# Editing an antibody Fv against a putative bacterial transcriptional regulator

The starting design was an antibody Fv that engaged a putative bacterial transcriptional regulator through both chains. Its heavy chain lay across a loop, strands and neighbouring helical residues, while its light chain rested on a helical surface.

Target sequence: MNIEKIRKRYIPMSETMFYILFSLQEERHGYAIMQYVRKLTKERIILGAGTIYQSLGKLESDGLIIHVKEIDRKKIYAITDTGEQILLEEAQRIKEIYHIVEGLL

Starting design: VH: EVQLVESGGGLVQPGGSLRLSCATSGYISSNRYIHWVRQAPGKGLEWVASIYPYNGATNYNQRFKGRFTISLDKSKRTAYLQMNSLRAEDTAVYYCASTSLSIFDYWGQGTLVTVSS VL: DIQMTQSPSSLSASVGDRVTITCRASQSVRDGRINYLHWYQQKPGKAPKVLISYADNLQSGVPSRFSGSGSGTDFTLTISSLQPEDFATYYCQHSIDPPTTFGQGTKVEIK

Backbone model:
Amino acid sequence: MNIEKIRKRYIPMSETMFYILFSLQEERHGYAIMQYVRKLTKERIILGAGTIYQSLGKLESDGLIIHVKEIDRKKIYAITDTGEQILLEEAQRIKEIYHIVEGLL
Amino acid sequence: EVQLVESGGGLVQPGGSLRLSCATSGYISSNRYIHWVRQAPGKGLEWVASIYPYNGATNYNQRFKGRFTISLDKSKRTAYLQMNSLRAEDTAVYYCASTSLSIFDYWGQGTLVTVSS
Amino acid sequence: DIQMTQSPSSLSASVGDRVTITCRASQSVRDGRINYLHWYQQKPGKAPKVLISYADNLQSGVPSRFSGSGSGTDFTLTISSLQPEDFATYYCQHSIDPPTTFGQGTKVEIK
């Protein structure tokens, strides 16, 4: 899949997908993703196992993450160059929105 | 903590060969490129090569084509730079570095290679 | 390959001066919303340290007197009020496509 098709599919990104992809800037298995996002968002986002599984499958199928290895029957994932690019582009979109609404805060 | 430690530098005659090592400790993800970057005395930074640990993909600065080879031993967590047919112009401090989000955020201390008669 | 050209090659300045360093890429280093251009500081005998990523994002722990601007092919690093610890060599680097390349560097010296 070329980068333009990936942009259309993932930008704008759902908040759930954003935090899953963000967490995979380091190698993590699914449970570690859930715990990391829970801590990062101060309990606002608590990801269910089904949501994690579905999201990891989609991200892997589209080449935004890879299965790096398996430890104790847990698949370990990490972000790819493509995933990093899409994450950065979404972060820039959010930064632009923030600057537009900054006066309301 | 991530650490990169270069070794293998020294004095070598023109036409000679040298293998540099970059031992990594702490966590380095398979999604992080490992690079060699060099700096001749009093000169700027020059990228040499990179390797992507996940799939072993390599990229080279074409100035060094055929003379320098980057490789990785995952079991030893060590990257290598094999330098052949060395010339006086290859005299430099050679840094091992890694990137996160395309930024060189971790660097070793460097190892000096001197190519002289 | 993308060539990165910095200007000036060196400069002398006093503490408190505003310093501006430019970097020009031989072709665009922008893709989508992102400028794949980064700025590094290197002091003698040390490895480089990243100051600014993606043209204008100040790295954690870097003083706010440093700023970056520009897009596409033309970029600027600014030090608004030069301090004694800022005397160093500065490099731009692109990361849009392999091979990644650095500018030739700009040495900032005390007047």

Numbering runs sequentially along each chain; binder residues are marked heavy or light, and all others belong to the target. Every structure and outcome described here was computed, and none was measured experimentally. Each mutant was compared with the baseline, the best design up to that point.

## 1. Heavy Y54A/L101G

Two side chains were cut back: heavy Tyr54 in CDR-H2, which lay against Ile66 and Val68, and heavy Leu101 in CDR-H3, which touched Glu84 and Leu88. Predicted binding was reduced. The mutant could not be placed reliably, perhaps because it had lost packing surface.

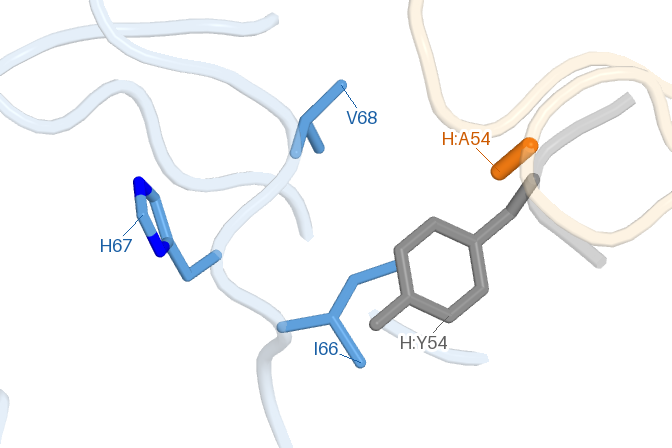
Heavy Y54A is overlaid on the earlier pose near Ile66, His67 and Val68, with the old side chain gray, the new one orange and target residues blue. Dashes in these pictures mark polar contacts in a single prediction; the text follows the consensus of the predictions, so the two can differ.

## 2. Light R33K

Lysine replaced light Arg33 in CDR-L1, which packed against Gln92 and Arg93 and formed a salt bridge with Glu96. Predicted affinity fell sharply, and no dependable pose emerged. Since lysine kept the charge, arginine's reach and flat guanidinium group probably mattered.

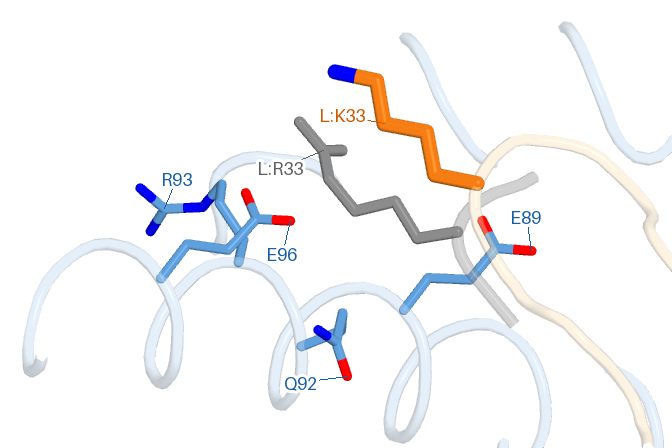
Light R33K is shown with Glu89, Gln92, Arg93 and Glu96.

## 3. Light I34V

Light Ile34, seated against the helical residues Leu88, Glu89 and Gln92, was shortened by one carbon. Predicted binding improved, and this mutant became the baseline. Valine gave up Gln92 but kept the other contacts, and light Arg33 gained a salt bridge with Glu89. The smaller residue may have let the loop settle more favourably.

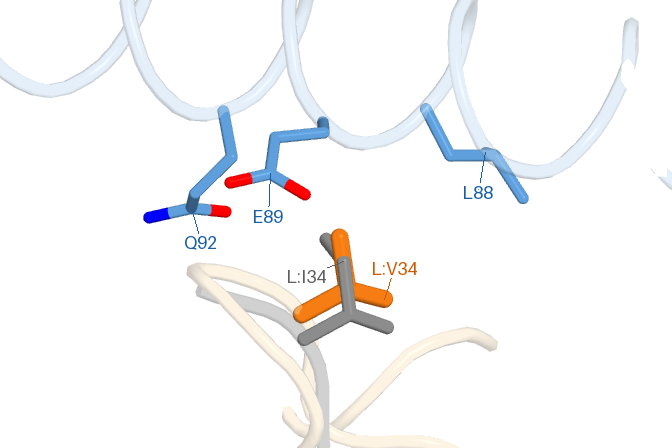
Light I34V is shown with Leu88, Glu89 and Gln92.

## 4. Light R33W/V34L

Tryptophan replaced light Arg33, now paired with Glu89 and Glu96, and leucine replaced light Val34 on Leu88 and Glu89. Predicted affinity was lower. Leucine kept valine's contacts, while tryptophan lay against Glu89, Arg93 and Glu96 and made a backbone hydrogen bond to Glu89. The lost salt bridges were a plausible cost, although neither edit was tested alone.

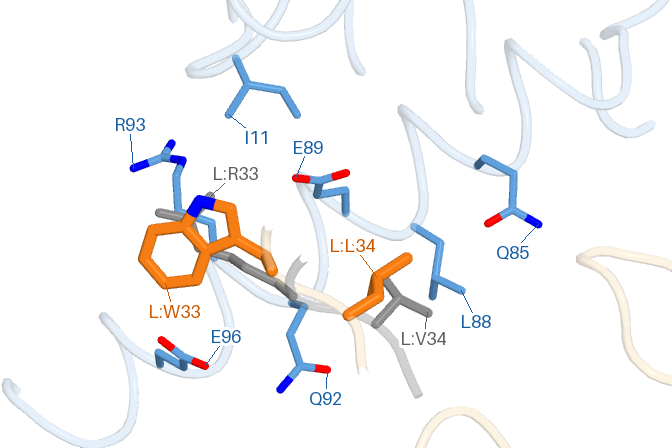
Light R33W/V34L appears with nearby residues including Leu88, Glu89, Arg93 and Glu96.

## 5. Light D31Y

Light Asp31, which formed a salt bridge with Arg7 and a hydrogen bond with Gln85, became tyrosine. The edit was predicted to be very harmful. The pose became uncertain, possibly because a large ring did not fit this polar site.

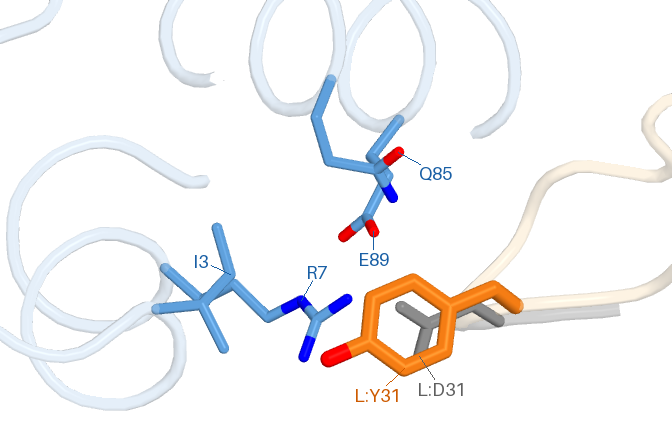
Light D31Y is shown with Ile3, Arg7, Gln85 and Glu89.

## 6. Heavy S100T/L101A

These edits altered heavy Ser100, which only grazed Glu84, and heavy Leu101, which packed against it and hydrogen-bonded to it through the backbone. Predicted binding was essentially unchanged, and the baseline stood. Both new residues kept those contacts, suggesting that they did not require leucine's full side chain.

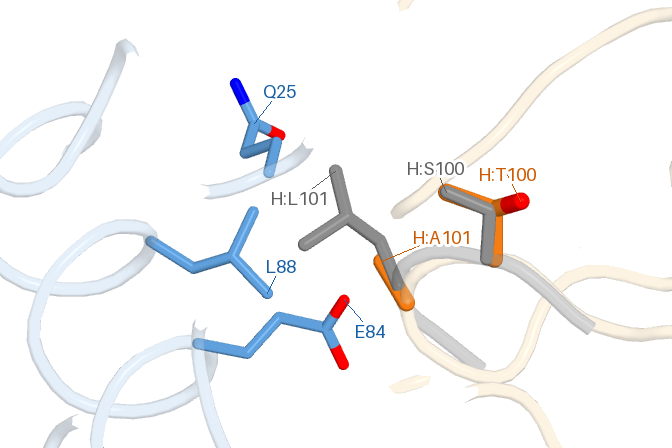
Heavy S100T/L101A is shown with Gln25, Glu84 and Leu88.

## 7. Heavy S100A/light D56Y

Heavy Ser100, at the fringe of Glu84, became alanine, and light Asp56 in CDR-L2, the salt-bridge partner of Lys95, became tyrosine. Predicted binding was greatly reduced, with no reliable placement. Removing the charge pair probably contributed, though the alanine's share was unknown.

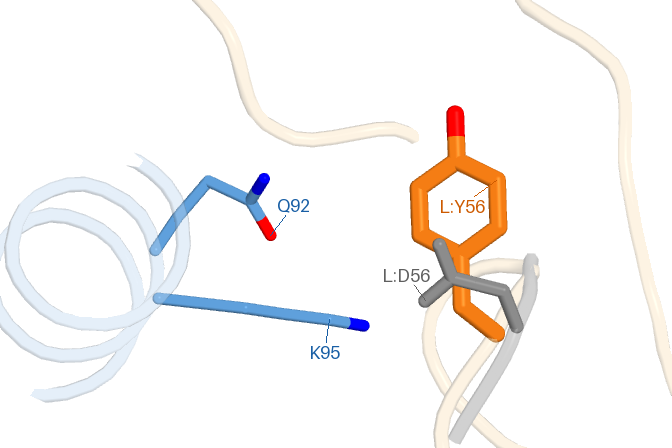
Light D56Y is overlaid on the earlier pose beside Gln92 and Lys95.

## 8. Heavy Y27K/light D31Y

Lysine replaced heavy Tyr27 in CDR-H1, which rested on Glu27, while tyrosine again replaced light Asp31, the partner of Arg7 and Gln85. Predicted affinity was far lower, and the complex could not be modelled with confidence. Light D31Y alone had done similar damage, so the lysine's effect remained unclear.

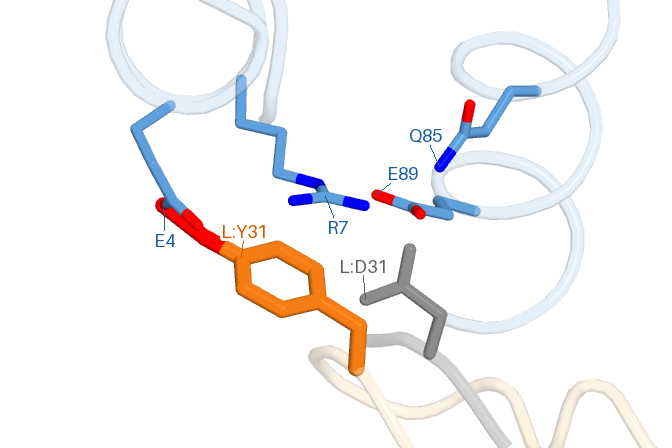
Light D31Y is shown with Glu4, Arg7, Gln85 and Glu89.

## 9. Light D31E/G32D

This mutant lengthened light Asp31, bonded to Arg7 and Gln85, and put an acid at light Gly32, which scarcely met Arg7 and Glu89. Predicted affinity fell steeply. No trustworthy pose was available, but excess length at the first position or negative charge near Glu89 at the second could have been responsible.

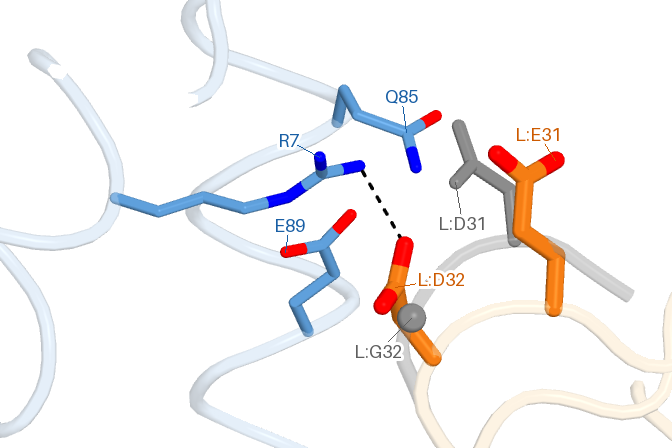
Light D31E/G32D is shown with Arg7, Gln85 and Glu89.

## 10. Heavy P53L/S100R

Heavy Pro53, which had no consistent target contact, became leucine, and heavy Ser100, which brushed Glu84, became arginine. Predicted affinity rose, and both edits entered the baseline. The arginine formed a salt bridge with Glu26, whereas the leucine made no lasting contact. A long cation reaching this acidic loop was the likelier explanation, although an indirect effect of removing proline remained possible.

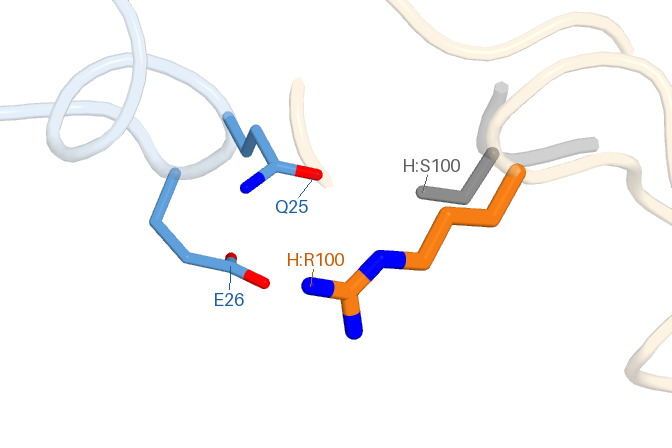
Heavy S100R is shown with Gln25 and Glu26.

## 11. Heavy Y27W/S29A

Heavy Tyr27 and heavy Ser29, each packed against and hydrogen-bonded to Glu27, became tryptophan and alanine. The pair was predicted to be harmless but was not adopted. Both positions lost the hydrogen bond and kept the packing, suggesting that these bonds added little.

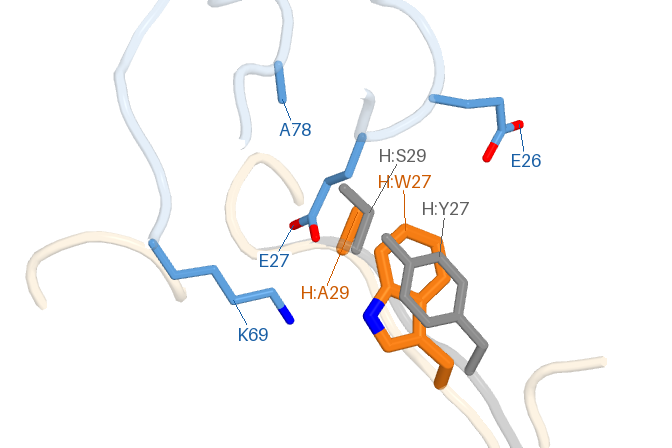
Heavy Y27W/S29A is shown with Glu26, Glu27, Lys69 and Ala78.

## 12. Heavy S29P/light D31N

Proline replaced heavy Ser29 on Glu27, and asparagine replaced light Asp31, which engaged Arg7 and Gln85. Predicted affinity was higher, so both edits were carried forward. Proline still lay against Glu27, asparagine hydrogen-bonded only to Arg7, and heavy Arg32 gained a salt bridge with Glu26 and a hydrogen bond to the Gln25 backbone. Proline may have steadied CDR-H1, or the neutral amide may have eased repulsion from nearby Glu89.

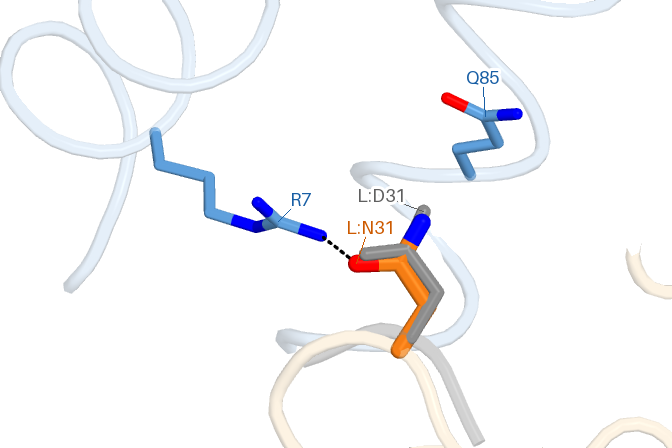
Light D31N is shown with Arg7 and Gln85.

## 13. Heavy P29I/light G32E

Heavy Pro29, resting on Glu27, became isoleucine, and light Gly32, just within reach of Arg7 and Glu89, became glutamate. Together the edits were predicted to be harmful. Isoleucine lost Glu27, heavy Arg32 lost its bonds to Gln25 and Glu26, and light Asn31 lost its bond to Arg7. The glutamate packed against Arg7 and Glu89 but sat near the like charges of Glu4 and Glu89, so either edit could have contributed.

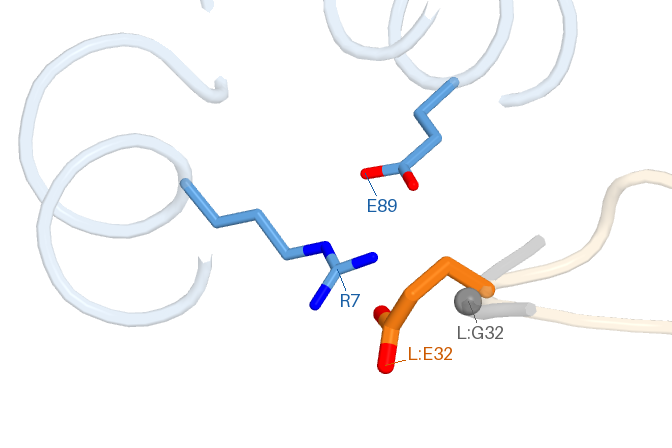
Light G32E is shown with Arg7 and Glu89.

## 14. Light D56S

Serine took the place of light Asp56, which paired with Lys95. Predicted affinity fell. Serine hardly reached the lysine, which pointed to the lost salt bridge as the cause.

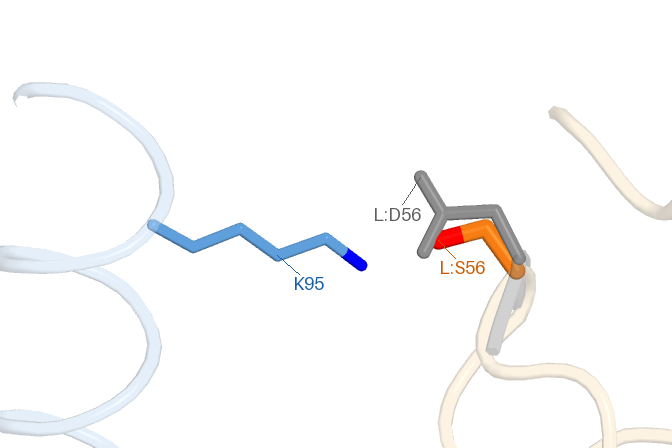
Light D56S is shown with Lys95.

## 15. Heavy Y54L/L101P

Leucine replaced heavy Tyr54, which touched Ile66 and hydrogen-bonded to the His67 backbone, and proline replaced heavy Leu101 on Glu84. This combination reduced predicted binding. Leucine met Ile66 and Val68 without the hydrogen bond, and proline stayed on Glu84. Heavy Arg32 lost its bonds to Gln25 and Glu26, and light Arg33 its backbone bond to Glu89, suggesting a wider shift in the interface.

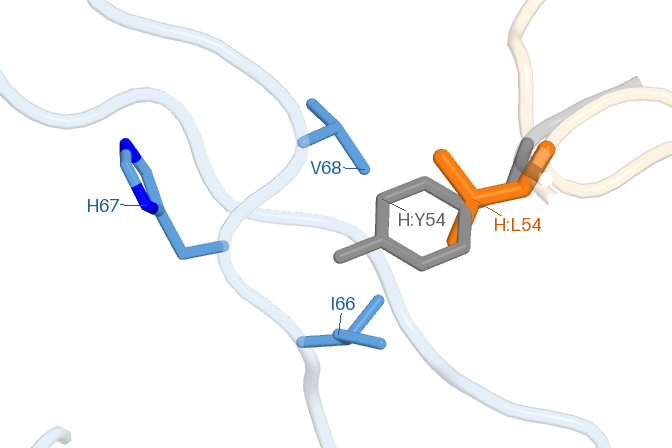
Heavy Y54L is shown with Ile66, His67 and Val68.

## 16. Heavy L101F/light D56S

Heavy Leu101, against Glu84, became phenylalanine, while light Asp56, paired with Lys95, again became serine. Predicted binding was about unchanged, and the baseline was kept. The ring packed against Gln25, Glu84, Leu87 and Leu88, while serine only grazed Lys95; heavy Ser30 lost a hydrogen bond to Glu27 and heavy Arg32 its bridge to Glu26. Because light D56S alone had been harmful, the broader packing probably offset that loss.

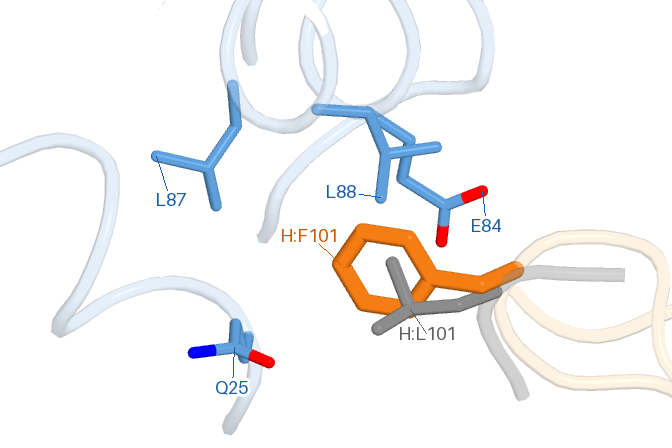
Heavy L101F is shown with Gln25, Glu84, Leu87 and Leu88.

## 17. Light G32Y/N57W

Aromatic residues replaced light Gly32, at the edge of Arg7 and Glu89, and light Asn57, hydrogen-bonded to Lys95. Predicted affinity held roughly steady, and neither edit was retained. Tyrosine lay against Arg7 and Glu89, and tryptophan covered Ala91 and Lys95 and hydrogen-bonded to Gln92. Heavy Leu101 gained Leu88, but light Arg33 lost its hold on Glu89, so gains and losses may have cancelled.

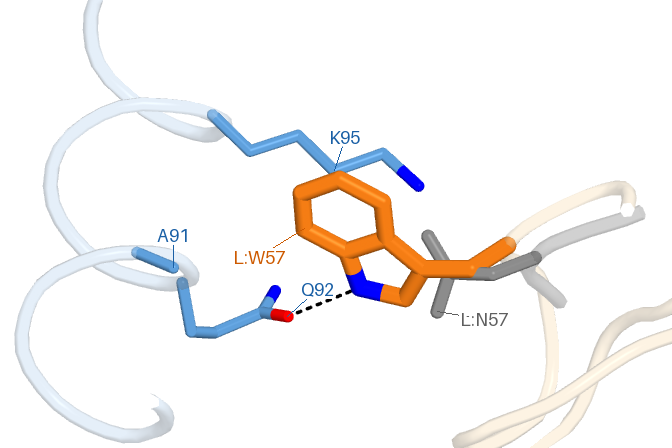
Light N57W is shown with Ala91, Gln92 and Lys95.

## 18. Light D56Y

Light Asp56, the partner of Lys95, was changed to tyrosine alone. Predicted affinity was lower. The ring found no stable contact, and heavy Arg32 lost its bridge to Glu26, although heavy Tyr54 gained Val68. As with serine, the missing negative charge was the likely cost.

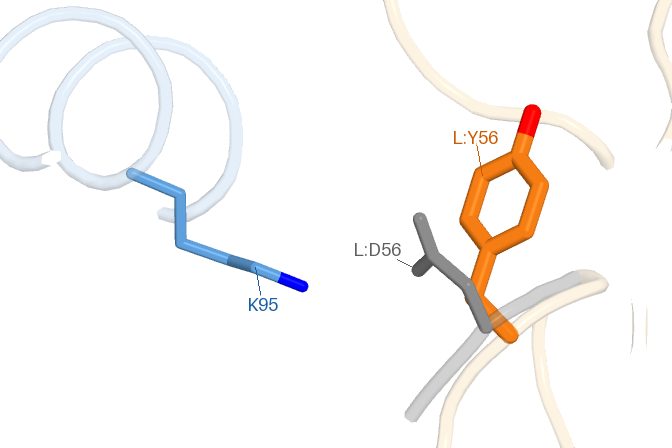
Light D56Y is shown with Lys95.

## The best design and what the target favoured

Mutant 12 was the best overall, carrying heavy S29P/P53L/S100R and light D31N/I34V. Its interface was modelled confidently, and its predicted binding was greatly improved over the start.

Final design: VH: EVQLVESGGGLVQPGGSLRLSCATSGYIPSNRYIHWVRQAPGKGLEWVASIYLYNGATNYNQRFKGRFTISLDKSKRTAYLQMNSLRAEDTAVYYCASTRLSIFDYWGQGTLVTVSS VL: DIQMTQSPSSLSASVGDRVTITCRASQSVRNGRVNYLHWYQQKPGKAPKVLISYADNLQSGVPSRFSGSGSGTDFTLTISSLQPEDFATYYCQHSIDPPTTFGQGTKVEIK

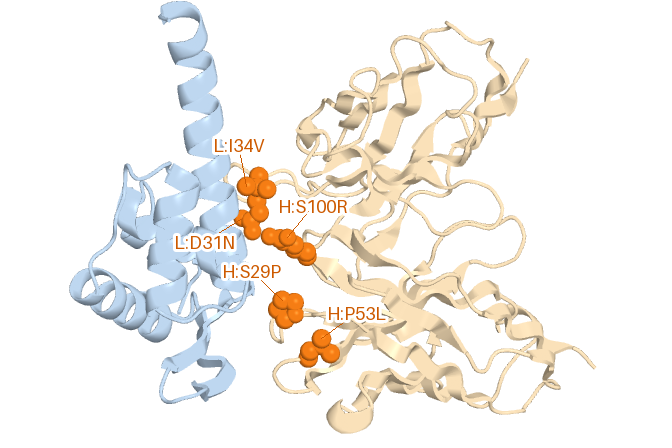
The final complex is shown with the target pale blue, the binder pale orange and side chains differing from the start as orange spheres.

On the helical surface, the predictions favoured light Arg33 between Glu89 and Glu96, an acid at light position 56 opposite Lys95, and compact light Val34 on Leu88. A short polar residue at light position 31 suited Arg7 and did not need a charge.

At the acidic loop, the favoured design directed heavy Arg32 and heavy Arg100 at Glu26 and rested heavy Pro29 on Glu27, although the heavy-chain gains came only in paired edits. Heavy Tyr54 offered the strand both packing and a hydrogen bond, while heavy position 101 appeared to accept nonpolar side chains from alanine to phenylalanine.

The predictions disfavoured lysine at light position 33, tyrosine at light position 31 and loss of the acid facing Lys95. With less certainty, they also argued against acids at light position 32 and against replacing heavy Tyr54 and heavy Leu101 together.